# Variants of an antibody Fv against aspartate 1-decarboxylase

The starting design was an antibody Fv modelled against bacterial aspartate 1-decarboxylase, with loops from both chains spread over a largely charged surface.

Target sequence: MERIMCKSKLHRATVTQAELYYEGSVTIDADLMDAADIIPYEKIQVVNINNGSRFESYAIQGKRRSGTICINGAAARNAAVGDHIIIITYANYTEEELKTFKPTIILMDKDNKIKDIKHTNEILEV

Starting design: VH: QVQLQQSGPRLVRPSQTLSLTCAISGDSVSNTTAAWSWIRQSPSRGLEWLGRTLFYNEWKDDYAVSVKSRITVNPDTSRNQFTLQLNSVTPEDTALYYCAREHYDYMKMEFYFHYWGQGTLVTVSS VL: QSALTQPASVSGSPGQSITISCTGTSSDGHYWDYVSWYQQHPDKAPKVLLYEVSKRASGVSSRFSGSKSGNTASLTISGLQAEDQADYHCSSDTAEDPKVFGGGTKLTVL

Predicted complex (target, then binder):
């Protein structure tokens, strides 16, 4: 039996750009993608803390150390520059893999720098 | 203690390929908190970062805009080393070449060139 | 040309404080959180002094300090000593390049 688990999160990231007329995707600083174990075209869920919207998209690699979080396409109607969001990835795990499972939770500061990385199910403040 | 030992030719003819090797002791080339860079120095241009390779789930490369069409940085996990390959060299590529271990720690947000090789002076001339 | 501008040379007398500037462009603003500084004595590889603007690398004297304002980062050396005579390099990412060094500054201790 496999369970769908939260693999990683970019917690409380700040939207830096919204491009309505681009192909649907989210452009993410490649250092943040590496830290959260996100590869290009991987499915992501975005939760907007400011307005409560939720949508699914895929990741596109942005320039390293740029702090870029750009919402592209129609999803740009669900986010404004400056909004705080959570980017979540999920994966399927077998019962054997779950024996050593820990999520990767990336805590972000206001400038999209990594504040901390946690490998635990702690309840996080928003 | 991390040490970087460089090797390679000191004279290369124009249009040929410059190849240098950096052997690593005291660390692994696949260390996920390190990147492996090549940097050169000349009187006219000062220090120039050329490129790096790093491992995080897969090998990833970044190259300076000025050389990205000609450069490859290759890791070699079996020999615990990394190489510089610079194609189609000209006299402008004459420089003192360094390899460097770049501290690349997402957890602590630390990014700097900590350990350097001894340097290899390469002359490009006919 | 280098996107990071440093003065070619600076000088000071023992015991004085000196400051070396490193100036980028306004488009590099976010990258200024990651400026690092290197000291290089003749015939030696560079040695890291500061990273993330103001954090000292292990074993670096508290006489070395860093700051930034706008698109300029600064290295300050207080209590100048003869052994501080060296070349000093800043480094940062830029909007165009993954990593750039400044042109370097030669410090002469008089």

Every structure and binding outcome here is a prediction, with no experimental measurement behind it. Numbering is sequential along each chain. Antibody residues are marked heavy or light, and all others belong to the target.

Heavy CDR-H2 and CDR-H3 lay along the target helix carrying Asp31, Asp34 and Ala35, with CDR-H3 extending to Ile114 and Ile117. Both chains met a basic loop containing Lys63, Arg64 and Arg65, and both reached Lys113. Each round tested one replacement against the parent, meaning the best design up to that point.

## Round 1: light Y34Q

Light Tyr34, in CDR-L1, rested against Arg65 and Lys113. Glutamine here was predicted to impair binding, and the parent stood. The variant could not be placed reliably on the target, so loss of the ring's packing against these long side chains is only a possible explanation.

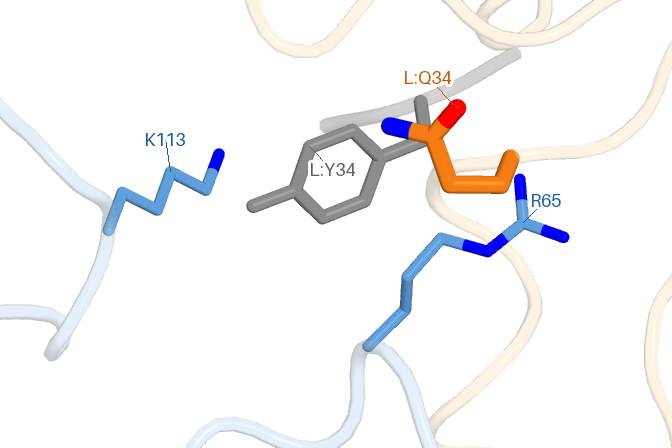
Light Y34Q near Arg65 and Lys113, with the old side chain gray, the new one orange and target residues blue. These views use one predicted model apiece and draw its polar contacts as dashes; only those that persist from model to model count as bonds in the text.

## Round 2: heavy Y106I

In CDR-H3, heavy Tyr106 touched Asp31, Asp34, Ala35 and Ile114. Predicted affinity rose with isoleucine, and this variant became the parent. Heavy Ile106 touched just Asp31 and Asp34, so added contact does not explain the gain. A smaller side chain may have fitted more easily beside the helix.

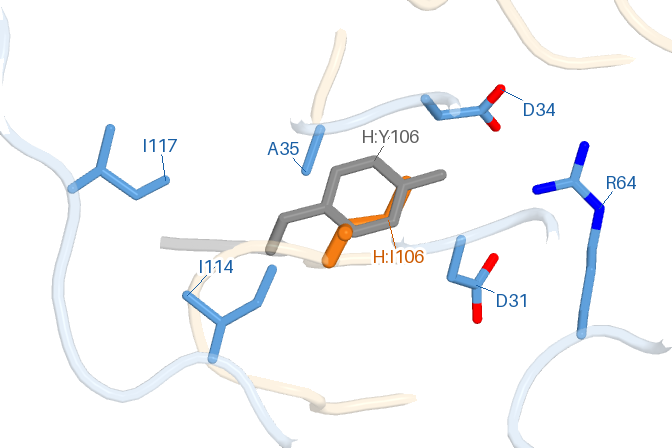
Heavy Y106I with Asp31, Asp34, Ala35 and Ile114.

## Round 3: heavy M107E

Glutamate replaced heavy Met107, which lay against Ala35 and Ile117. The change was predicted to be neutral and was not kept. Heavy Glu107 still reached Ile117, though heavy Asn57 lost its hydrogen bond to Asp37. Glutamate's methylene groups may have supplied enough of methionine's packing.

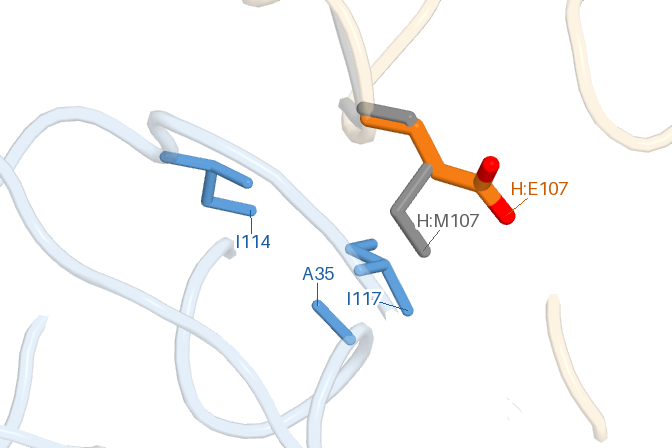
Heavy M107E beside Ala35, Ile114 and Ile117.

## Round 4: light D93W

Light Asp93, in CDR-L3, formed a salt bridge with Arg65. The tryptophan variant was far less likely to bind, by the model, and was dropped. Its position on the target was uncertain, but exchanging a small charge partner for a bulky neutral ring plausibly disrupted the fit around Arg65.

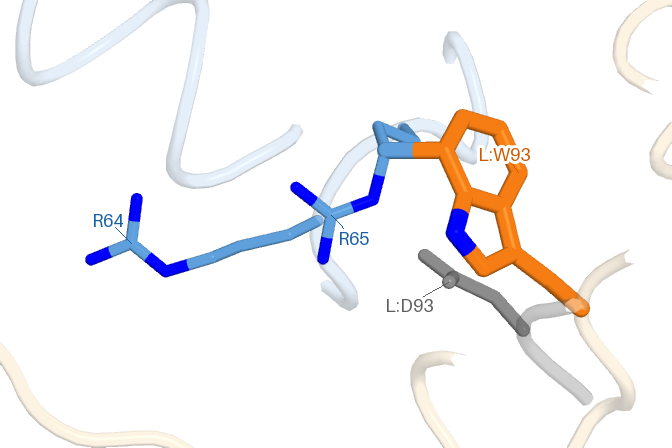
Light D93W with Arg64 and Arg65.

## Round 5: heavy E58R

Heavy Glu58, in CDR-H2, only grazed Ile39. Arginine was predicted to boost binding greatly and was carried forward.

Heavy Arg58 lay against Ile39 and formed a salt bridge with Asp37. Next to it, heavy Asn57 traded its hydrogen bond to Asp37 for bonds to the backbone of Asp34 and Ala35. Heavy Met107 gained contact with Ile114, while heavy Tyr104 let go of Arg65. Arginine probably suited this spot by offering both a positive tip for the acid and a long stem for the isoleucine.

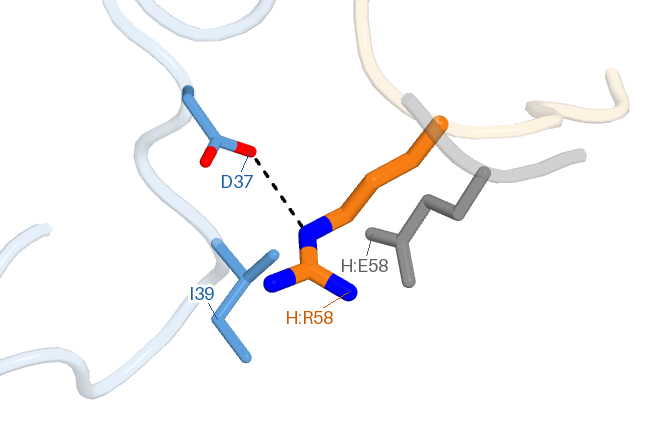
Heavy E58R next to Asp37 and Ile39.

## Round 6: heavy K60Y

Also in CDR-H2, heavy Lys60 pressed against Asp34 and made a salt bridge with it. With tyrosine, predicted affinity fell sharply, so lysine stayed. Heavy Tyr60 touched and hydrogen-bonded to Asp34, but a neutral hydroxyl was probably a poor substitute for a positive charge. Heavy Asn57 also lost its hold on Ala35 and Asp37.

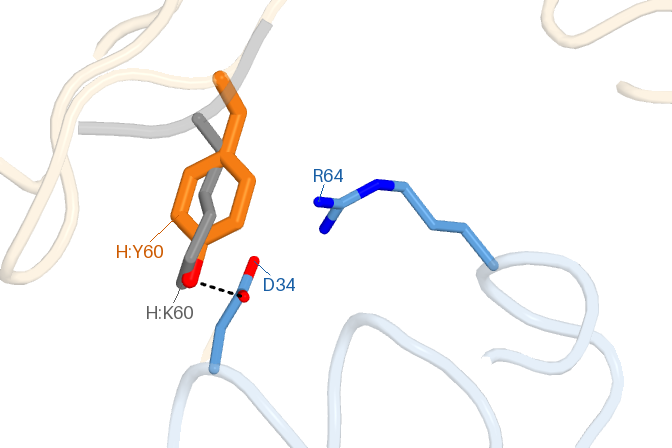
Heavy K60Y with Asp34 and Arg64.

## Round 7: heavy F111Y

The ring of heavy Phe111, in CDR-H3, sat against Arg65. Adding a hydroxyl to make tyrosine was predicted to be strongly deleterious, and the parent was retained. Heavy Tyr111 kept that contact and hydrogen-bonded to Asp31. Heavy Tyr104 regained Arg65 and light Asp33 paired with Lys113, but heavy Asn57 lost its bonds to the helix backbone. That loss, or the cost of burying a hydroxyl, may have outweighed the new contacts.

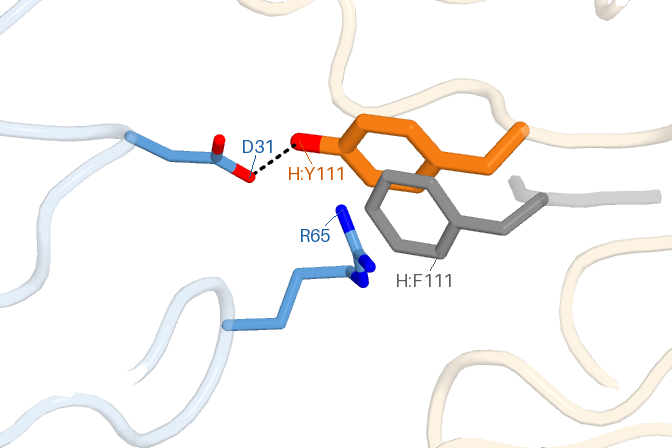
Heavy F111Y near Asp31 and Arg65.

## Round 8: light E96Q

Light Glu96, in CDR-L3, had no lasting contact with the target. Glutamine left predicted affinity about level and was not adopted. It found no steady partner either, suggesting that this charge mattered little.

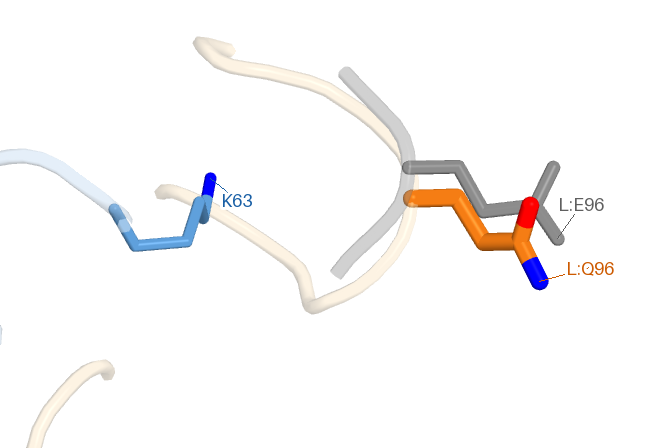
Light E96Q shown with Lys63.

## Round 9: heavy R58L

Leucine replaced heavy Arg58, which paired with Asp37 and leaned on Ile39. This was predicted to diminish binding greatly, and arginine remained. Heavy Leu58 had no salt bridge and scarcely reached Ile39, while heavy Asn57 lost its bond to Ala35. Since glutamate and leucine both fared poorly, arginine's advantage probably came from its own charge and reach, beyond the removal of an acid.

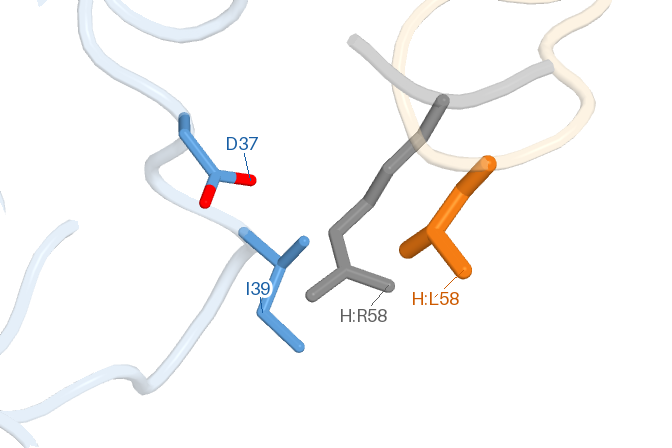
Heavy R58L next to Asp37 and Ile39.

## Round 10: light K99E

Light Lys99, in CDR-L3, held a positive charge close to that of Arg65. Reversing it with glutamate was predicted to improve binding, giving a new parent. Light Glu99 formed a salt bridge with Arg65, as heavy Glu102 now did too. The replacement apparently turned repulsion into attraction and helped settle the arginine among acidic side chains.

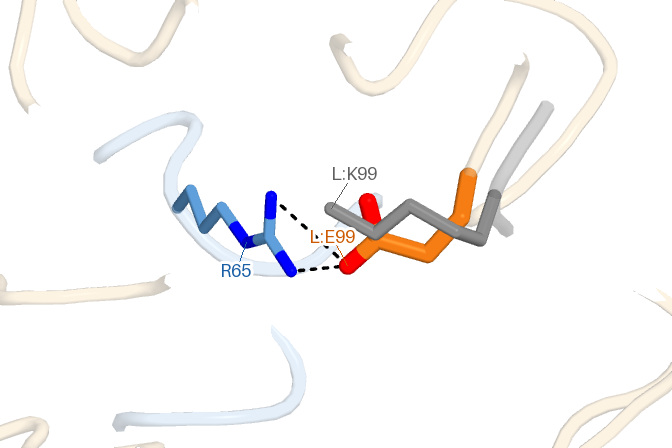
Light K99E beside Arg65.

## Round 11: light D93Y

Light Asp93 still formed its salt bridge with Arg65. Tyrosine made the design less likely to bind, by the model, and was set aside. The ring touched Arg65 without pairing with its charge, and heavy Met109 lost contact with that residue. Together with the tryptophan result, this suggests that a small acid served here better than an aromatic surface.

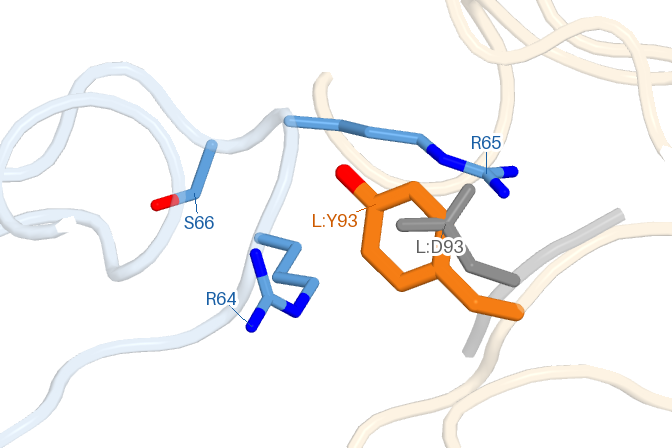
Light D93Y with Arg64, Arg65 and Ser66.

## Round 12: light Y31K

In CDR-L1, light Tyr31 lay against Lys63. Predicted affinity hardly moved with lysine, and the parent was unchanged. Light Lys31 made no persistent contact. Lys63 gained a salt bridge with light Asp93 and lost a hydrogen bond with the backbone of light Asp97, so gains and losses may have balanced.

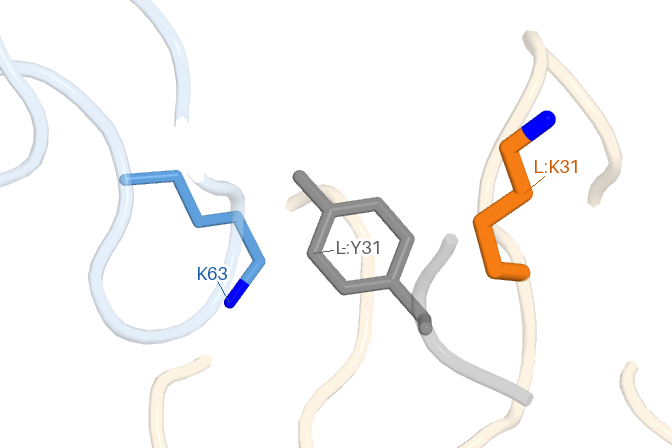
Light Y31K shown with Lys63.

## Round 13: heavy R52G

Heavy Arg52, in CDR-H2, sat near the like charges of Arg64 and Arg65. Glycine was predicted to impair binding severely and was not kept. Heavy Gly52 had no stable contact, and the antibody shifted on the target. The salt bridges from heavy Asp62 to Arg64 and heavy Glu102 to Arg65 disappeared, and heavy Arg58 left Ile39. Despite its charge, the arginine may have supported the shape of the binding loops, or glycine may have made CDR-H2 too flexible.

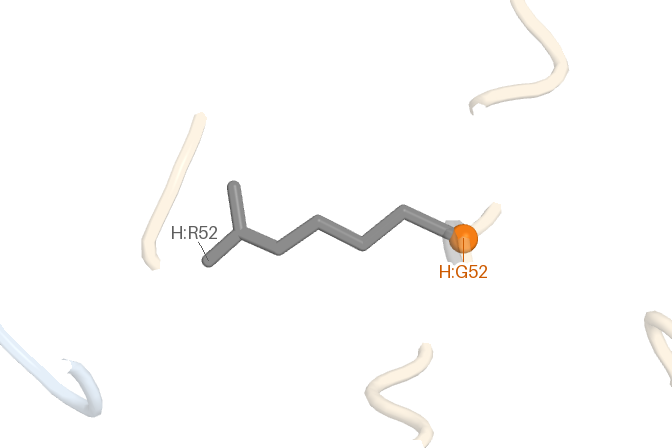
Heavy R52G, with the old binder laid onto the new pose.

## Round 14: light D97W

Light Asp97, in CDR-L3, hydrogen-bonded to Lys63 through its backbone. Tryptophan was predicted to be neutral and was left out. Light Trp97 did not consistently touch the target, which suggests that the lost bond contributed little.

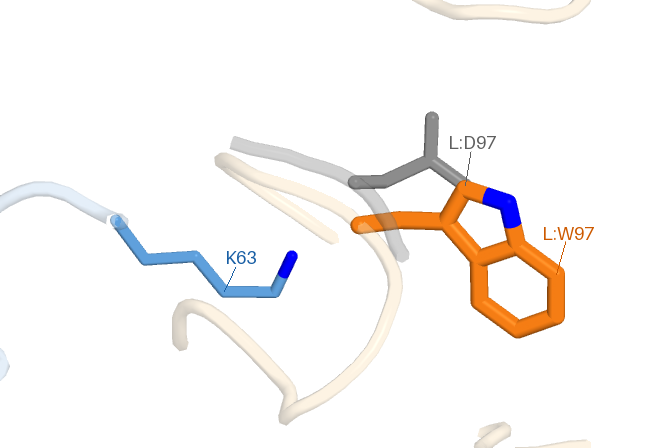
Light D97W shown with Lys63.

## Round 15: light T94Q

Light Thr94 also used its backbone to bond with Lys63. By the model, the glutamine variant was about as likely to bind, and the parent stayed. The bond survived, presumably because it did not depend on the side chain, although the one from light Asp97 was lost.

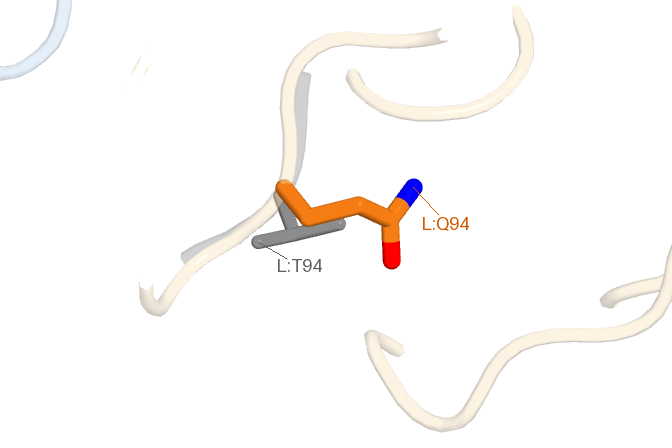
Close-up of light T94Q.

## Round 16: heavy N57L

Heavy Asn57 hydrogen-bonded to the backbone of Asp34 and Ala35 and rested against Asp37. Predicted affinity fell with leucine, so asparagine was retained. Heavy Leu57 kept only the Asp37 contact. Leucine is similar in size but has no amide, which points to the missing hydrogen bonds as the likely cost.

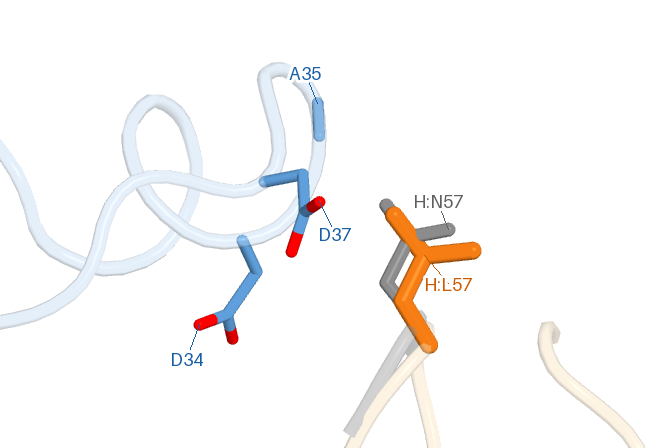
Heavy N57L with Asp34, Ala35 and Asp37.

## Heavy Y106I, heavy E58R and light K99E together

The best design carried these three replacements. It was far more likely to bind than the starting design, by the model, and its interface was predicted with confidence.

Final design: VH: QVQLQQSGPRLVRPSQTLSLTCAISGDSVSNTTAAWSWIRQSPSRGLEWLGRTLFYNRWKDDYAVSVKSRITVNPDTSRNQFTLQLNSVTPEDTALYYCAREHYDIMKMEFYFHYWGQGTLVTVSS VL: QSALTQPASVSGSPGQSITISCTGTSSDGHYWDYVSWYQQHPDKAPKVLLYEVSKRASGVSSRFSGSKSGNTASLTISGLQAEDQADYHCSSDTAEDPEVFGGGTKLTVL

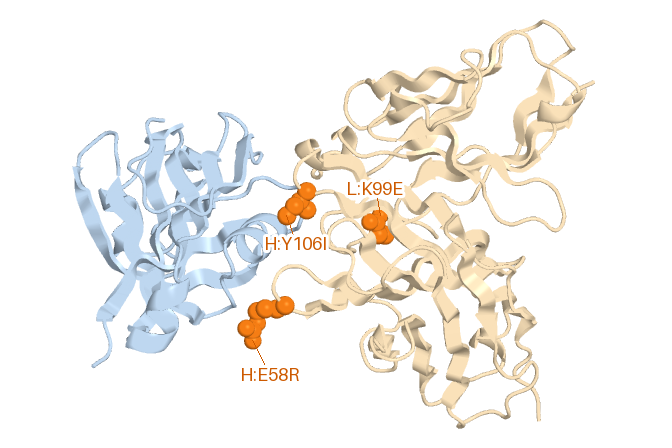
The final complex, with the target pale blue, the binder pale orange and side chains that differ from the start as orange spheres.

## What this target wants from a binder

Along the acidic stretch from Asp31 to Asp37, the predictions favored positive side chains at heavy 58 and 60, a hydrogen-bonding amide at heavy 57, and isoleucine over tyrosine at heavy 106. Reach may matter as well as charge at heavy 58, since in the final model its arginine touched Ile39 without the Asp37 salt bridge.

Around Arg65, they favored acids at light 93 and 99, joined by heavy Glu102, with aromatic packing from light Tyr34 and heavy Phe111. Heavy 107 and light 31, 94, 96 and 97 each tolerated the replacement tried.

The predictions argued against trading salt bridges for neutral bulk, adding a hydroxyl at heavy 111, or reducing heavy Arg52 to glycine. An extra hydrogen bond or the removal of a like charge did not by itself ensure better predicted binding.